# A minibinder for the molybdopterin synthase catalytic subunit

The site on this molybdopterin synthase catalytic subunit, from Dermabacteraceae, poses a problem of mixed chemistry. Tryptophans, prolines and a leucine offer nonpolar surface, but they lie among charged side chains and backbone groups that need polar partners. A binder has to cover the former without stranding the latter.

Target sequence: MSEDPTRGTTPFGAGADALRIAGDPAMGTAVERARHASVGADEISASTMARAVTDPRCGAVVTFDGVVRDHDGGQGVARLEYSAHPSAEQVIAEVAAEIAERYPDCLVAVAHRVGPLAIGESALVCAVAAPHRKQAFAACDDLVDTVKQRVPIWKHQIFADGTSEWVGALG

The starting design, a helical minibinder of 70 residues: QKELIEKILFEMYDKYLERMEKLSPEQQEKAWKIWRKVFRQYLKENIYKGNKKKINVEKFDDKIWELLLQ

A model of the two together, with the target as the first chain:
Amino acid sequence: MSEDPTRGTTPFGAGADALRIAGDPAMGTAVERARHASVGADEISASTMARAVTDPRCGAVVTFDGVVRDHDGGQGVARLEYSAHPSAEQVIAEVAAEIAERYPDCLVAVAHRVGPLAIGESALVCAVAAPHRKQAFAACDDLVDTVKQRVPIWKHQIFADGTSEWVGALG
Amino acid sequence: QKELIEKILFEMYDKYLERMEKLSPEQQEKAWKIWRKVFRQYLKENIYKGNKKKINVEKFDDKIWELLLQ
């Protein structure tokens, strides 16, 4: 009983429907699949990013948690401060959408914290959900690298003795 | 001095954004690499290696704009 011409046969039709393209991950457009992208002073967590990309069609979730460490080269770091250009939130949103475009099956979330951070607090968190783990890992790695390369955020380290320095930004 | 350094960073990035607006995607990739290299070198020579107390912020600002305008 093939009665339903929409079922995959085509007319020239049927197979000529342009909609067989990636628009069929019914997960939405790249912009919609960039489920969260923010830059702000509030505390952030990898678990919140993972919730933002939860979807029953995705069997893998990969997270990244960029946490403030307590030392640099044998010198105690008391805290870090991150400064963000006013455009940073727009840029990180563009990056998230670009990653979603590059990885059509992936849902993406990212947040960068700015202002003073203490040891152990998260500075950058990401999550990627995908049908399978290889896409999720690849997209998450690319997301982290691309954020660090393109989002206009700079780190200012403050050491235990009260001295400070700026450390590689936009890199 | 933190606020002044931030102001300089933001102004340099504003200038970079203005330049990018007029470039093709291929030109944008090249301009980004040049800008990033020049900026990182400037930080290394003037902020990382320098004692923060000895940085003259007005000369720092002038030097950054000089490098960006080439």

Nothing here has been made or assayed, so every structure and binding effect is a prediction. Each round mutates the best design so far, the incumbent, and is judged against it.

At the start, the binder's first helix runs Ile5, Leu9, Phe10 and Tyr13 along a surface that includes the target's Trp166, Trp154 and His85. Its second helix reaches the target's C-terminal loop around Leu170.

## Round 1: K2R, L17P, F39Y

For K2R, L17P and F39Y together, the predicted call is much weaker binding. In the incumbent, Lys2 forms a salt bridge with the target's Glu81, Leu17 grazes His85 and Ser87, and Phe39 rests against Trp154. The variant has no reliable pose. I suspect the proline, which removes a backbone hydrogen bond within the first helix, though its effect is not isolated.

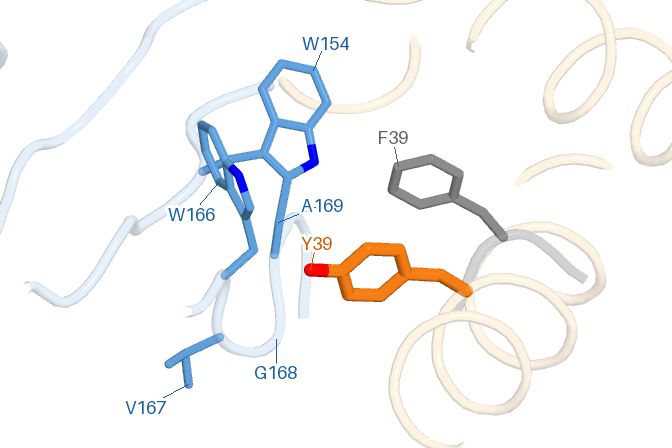
F39Y laid onto the earlier design's pose near target Trp154 and Trp166, with the old side chain gray, the new one orange and target residues blue. Here and below, any dashes link polar atoms that lie close in one sampled model; the description keeps to bonds found in a majority of the models.

## Round 2: E6H, W32Y, R40E

Checked in silico, E6H, W32Y and R40E look like a major downgrade. The binder's Glu6 hydrogen-bonds to the target's Ser83, Trp32 lies against Gln149 and Leu170, and Arg40 meets Gly171. No dependable pose emerges after the changes. Glu40 could be repelled if a terminal carboxylate lies at Gly171, but that is conjecture.

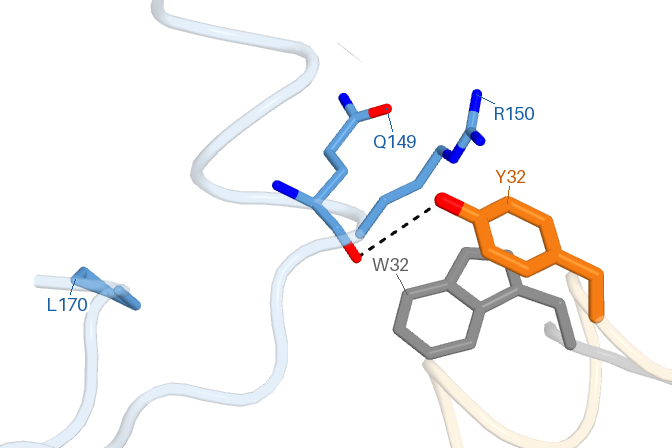
W32Y beside target Gln149, Arg150 and Leu170.

## Round 3: F10Y, R40K, Y48W

F10Y, R40K and Y48W, all within the binding region, are predicted to disfavor binding. The binder's Phe10 fits against the target's Ala84, His85, Pro86 and Trp154, while Tyr48 touches Trp166. The mutations look conservative, yet the pose becomes uncertain. There may be no room for an added hydroxyl at 10 or a larger ring at 48.

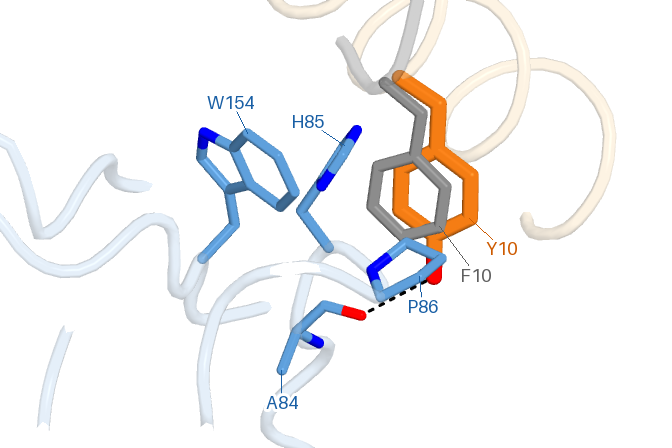
F10Y among target Ala84, His85, Pro86 and Trp154.

## Round 4: Y13S, K52E

The computed consequence of Y13S and K52E for complex formation is a large loss. The binder's Tyr13 spans the target's His85, Pro152, Trp154 and Leu170, whereas Lys52 sits in a loop without lasting target contact. The variant cannot be placed reliably. Serine is far too short to cover that surface, making it the likelier cause.

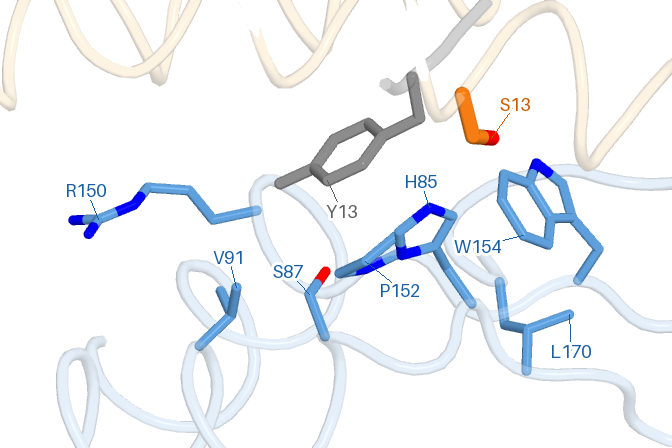
Y13S with target His85, Pro152, Trp154 and Leu170.

## Round 5: L9Q, F10M, L17F

Once L9Q, F10M and L17F are made, the binder is expected to grip far more loosely than the incumbent. Its Leu9 lies against both Trp154 and Trp166 of the target. Glutamine brings a polar amide there, methionine replaces the flat ring at 10, and phenylalanine adds bulk at the edge. No convincing pose remains, plausibly because the nonpolar face of the first helix is disrupted.

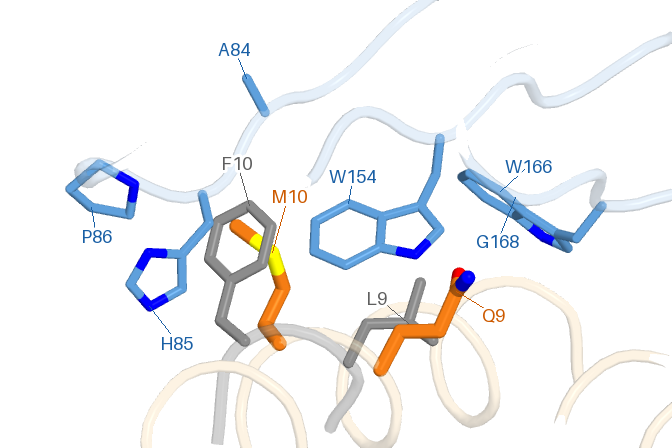
F10M and L9Q near target His85, Trp154 and Trp166.

## Round 6: F10N, Y13M, D14L

F10N, Y13M and D14L render the modelled binder much less sticky. Both aromatic rings beside the target's His85 go, along with the carboxylate of the binder's Asp14, which hydrogen-bonds to that histidine. The pose is unresolved, and any of these losses could contribute.

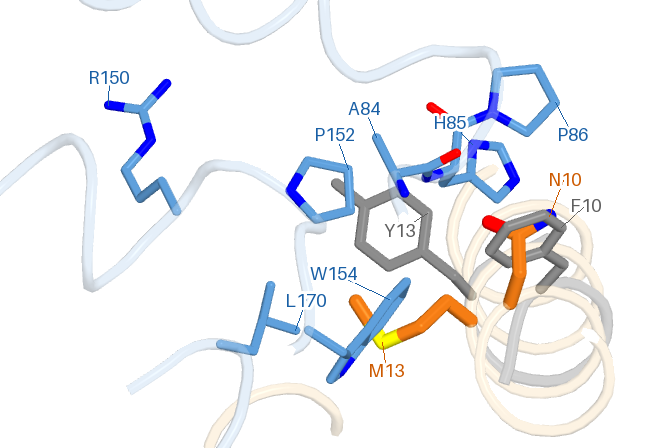
Y13M and F10N laid onto the earlier design's pose, near target His85, Pro152 and Trp154.

## Round 7: F10L, K52Y

With F10L and K52Y, the prediction is reduced binding. The pose is again unreliable. Since the binder's position 52 starts without a steady target partner, suspicion falls on position 10. Leucine keeps it nonpolar, so the target's His85 and Pro86 may need the shape of a flat ring as well.

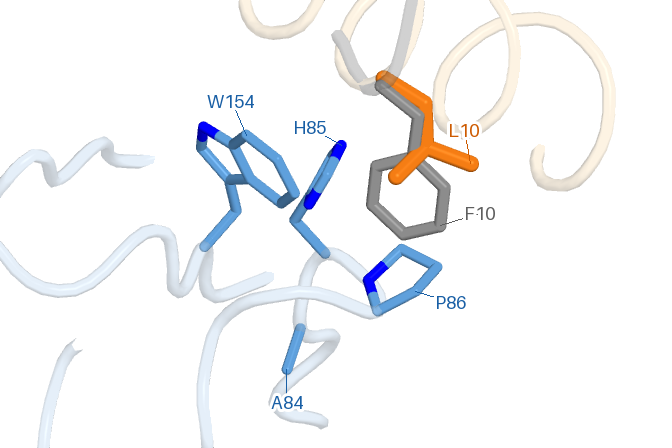
F10L against target Ala84, His85, Pro86 and Trp154.

## Round 8: W32R, I64V

In silico, W32R with I64V looks like a wash. The binder's Trp32 covers the target's Gln149 and Leu170; Arg32 instead lies along Arg150, bringing like charges together. Meanwhile the binder's Arg36 settles against Leu170, perhaps compensating. Position 64, in the third helix, has no steady target contact either way. The starting design remains the incumbent.

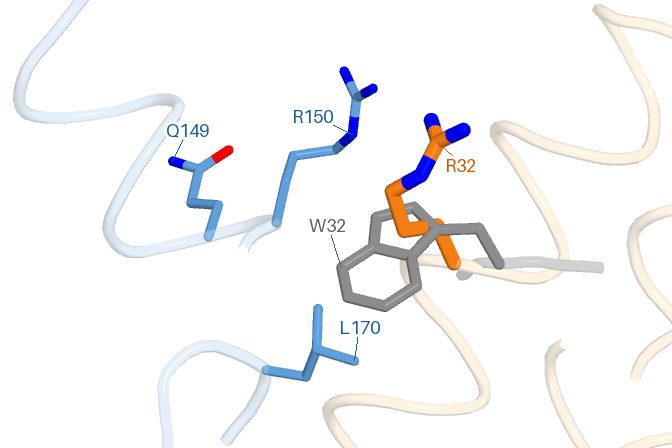
W32R with target Gln149, Arg150 and Leu170.

## Round 9: L9I, F10G

At the binding face, L9I and F10G are computed to disfavor association. Glycine removes the binder's ring beside the target's Pro86 and tends to destabilize helices, while isoleucine reshapes the contact with Trp154 and Trp166. Either could account for the lack of a credible pose.

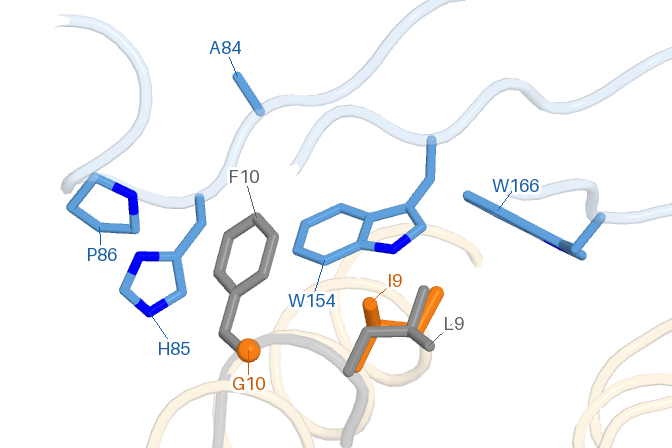
F10G and L9I near target Pro86, Trp154 and Trp166.

## Round 10: W32R, Y48N

For W32R with Y48N, the predicted consequence is a gain. Where the binder's Tyr48 simply leans on the target's Trp166, Asn48 touches Glu165 as well and hydrogen-bonds to the Trp166 backbone. The binder's Leu43 also comes against Trp166 and Val167. Arg32 again sits by the target's Arg150. Because W32R was neutral alongside I64V, I infer that the benefit comes mainly from asparagine, whose short amide suits the edge of a strand. Both mutations carry forward.

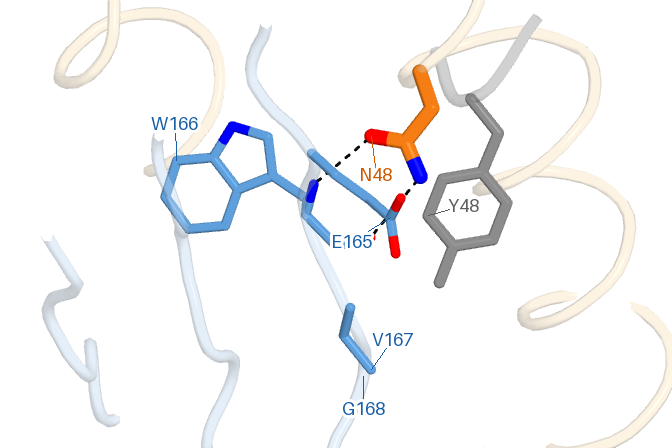
Y48N beside target Glu165, Trp166 and Val167.

## Round 11: I5V, W35F, F39E

With I5V, W35F and F39E in place, the binder should grip more tightly, by prediction. Its smaller Val5 and Phe35 keep their respective contacts with the target's Trp166 and Leu170, and its Tyr16 now reaches Leu170 too. Glu39 trades phenylalanine's nonpolar contact with Trp154 for hydrogen bonds to that residue and the Ala169 backbone, and touches Gly168. A carboxylate is well suited to accept from indole and backbone NH groups, although the credit cannot be divided here. All three mutations join the incumbent.

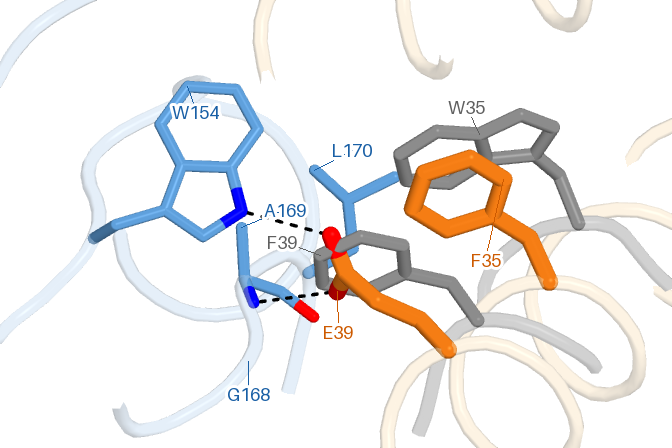
F39E and W35F with target Trp154, Gly168, Ala169 and Leu170.

## Round 12: Q1S, E6L, L43I

Q1S, E6L and L43I make the binder stickier in the model. Its Leu6 gives up glutamate's hydrogen bond to the target's Ser83, but stays against that residue and reaches Trp166. Ile43 keeps leucine's contact with Trp166, and position 1 remains off the interface. Fuller nonpolar cover of the tryptophan is a plausible explanation. This variant becomes the incumbent.

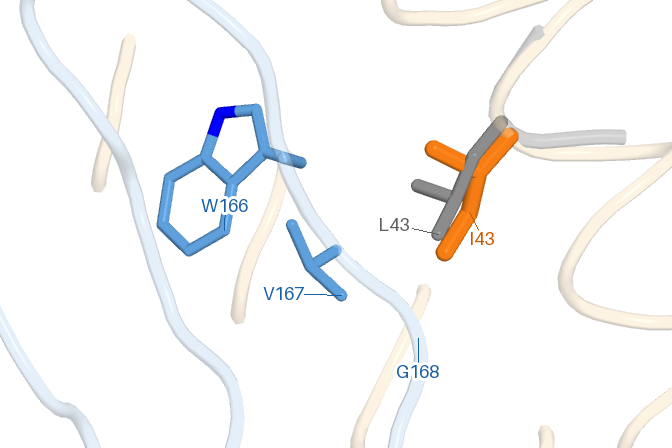
L43I near target Trp166, Val167 and Gly168.

## Round 13: K2R, D14S, E39A

The predicted call on K2R, D14S and E39A is weaker binding. The binder's Arg2 keeps the salt bridge to the target's Glu81 and adds a hydrogen bond to Ser83, while Ser14 still bonds to His85. Ala39, however, loses the bonds to Trp154 and Ala169 and only brushes Leu170, which seems the likeliest cost.

Elsewhere, the binder's Tyr16 leaves Leu170. Its Arg32, which in the incumbent touches the target's Gln149 and hydrogen-bonds to the Leu170 backbone, shifts toward Arg150.

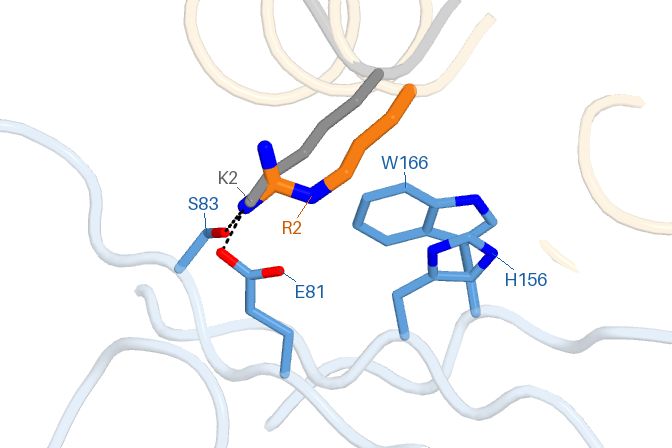
K2R with target Glu81, Ser83, His156 and Trp166.

## Round 14: Y13Q, D14E, R36I

Computationally, Y13Q, D14E and R36I amount to a downgrade. The binder's Gln13 retains the target's His85 and Pro152 but no longer reaches Trp154 or Leu170. Glu14 preserves the bond to His85, and Ile36 exchanges Leu170 for Gln149 and Ala169. Tyr16 and Arg32 shift as in the previous round. Thinner coverage of Trp154 and Leu170 probably explains the loss.

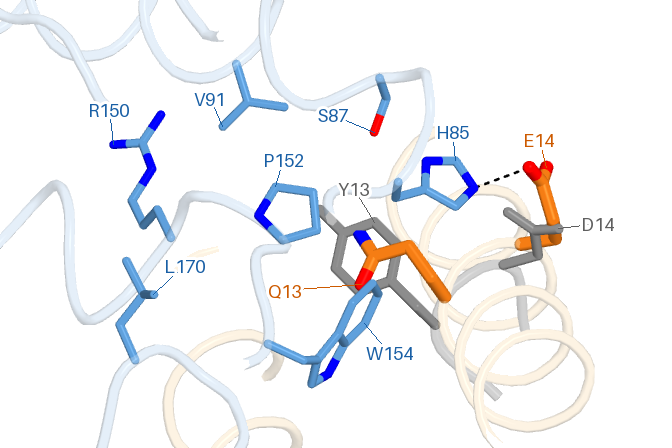
Y13Q and D14E near target His85, Pro152, Trp154 and Leu170.

## Round 15: D61V, L68A

D61V and L68A, in the binder's third helix, are predicted to disfavor binding. Neither position contacts the target steadily before or after, yet the binder's Arg32 abandons the target's Gln149 and Leu170 for Arg150. The contacts do not explain how that happens; altered support from the third helix is one possibility.

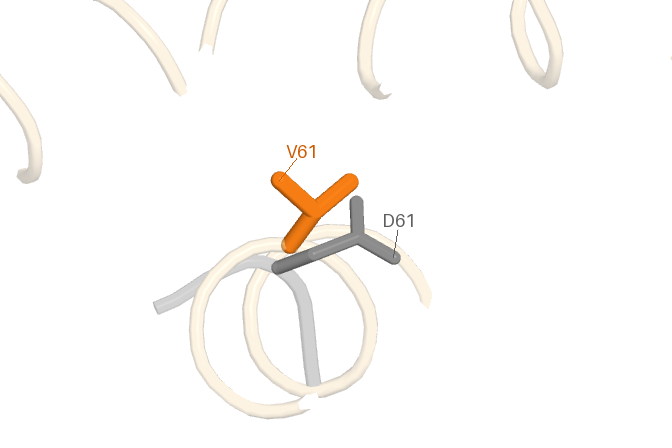
D61V, with no target residue close enough to be drawn.

## The final design

The best design overall comes from round 12 and carries Q1S, I5V, E6L, W32R, W35F, F39E, L43I and Y48N. It is predicted to bind far better than the start, with a confidently modelled interface.

Final sequence: SKELVLKILFEMYDKYLERMEKLSPEQQEKARKIFRKVERQYIKENINKGNKKKINVEKFDDKIWELLLQ

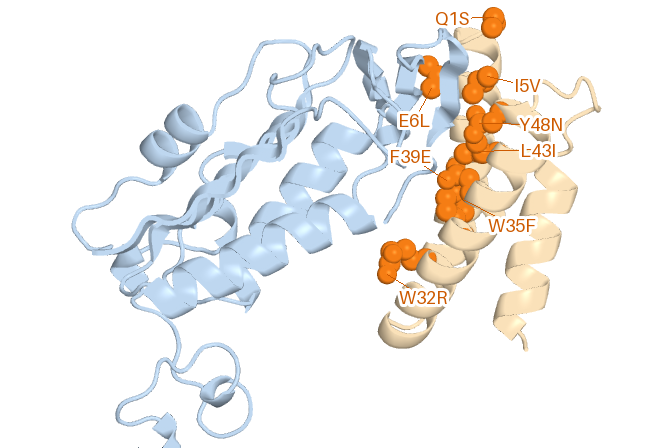
The final complex, with the target pale blue, the binder pale orange and side chains that differ from the start as orange spheres.

## What this target wants

The predictions favor an aromatic core of binder Phe10 and Tyr13 against the target's His85 and Trp154, with Leu9 bridging Trp154 and Trp166. Every variant that alters these positions fares worse, though always with other mutations present. Around that core, aliphatic side chains at binder positions 5, 6, 43 and 47 cover Trp166, while Tyr16, Phe35, Arg32 and Arg36 surround Leu170.

Polar groups are favored where they have specific partners: binder Glu39 with Trp154 and the Ala169 backbone, Asn48 with the Trp166 backbone, Lys2 with Glu81, and a hydrogen-bonding residue at 14 with His85. The models argue against losing the core rings or the carboxylate at 39, putting proline in the first helix, and assuming that the third helix is free to change because it lies away from the target.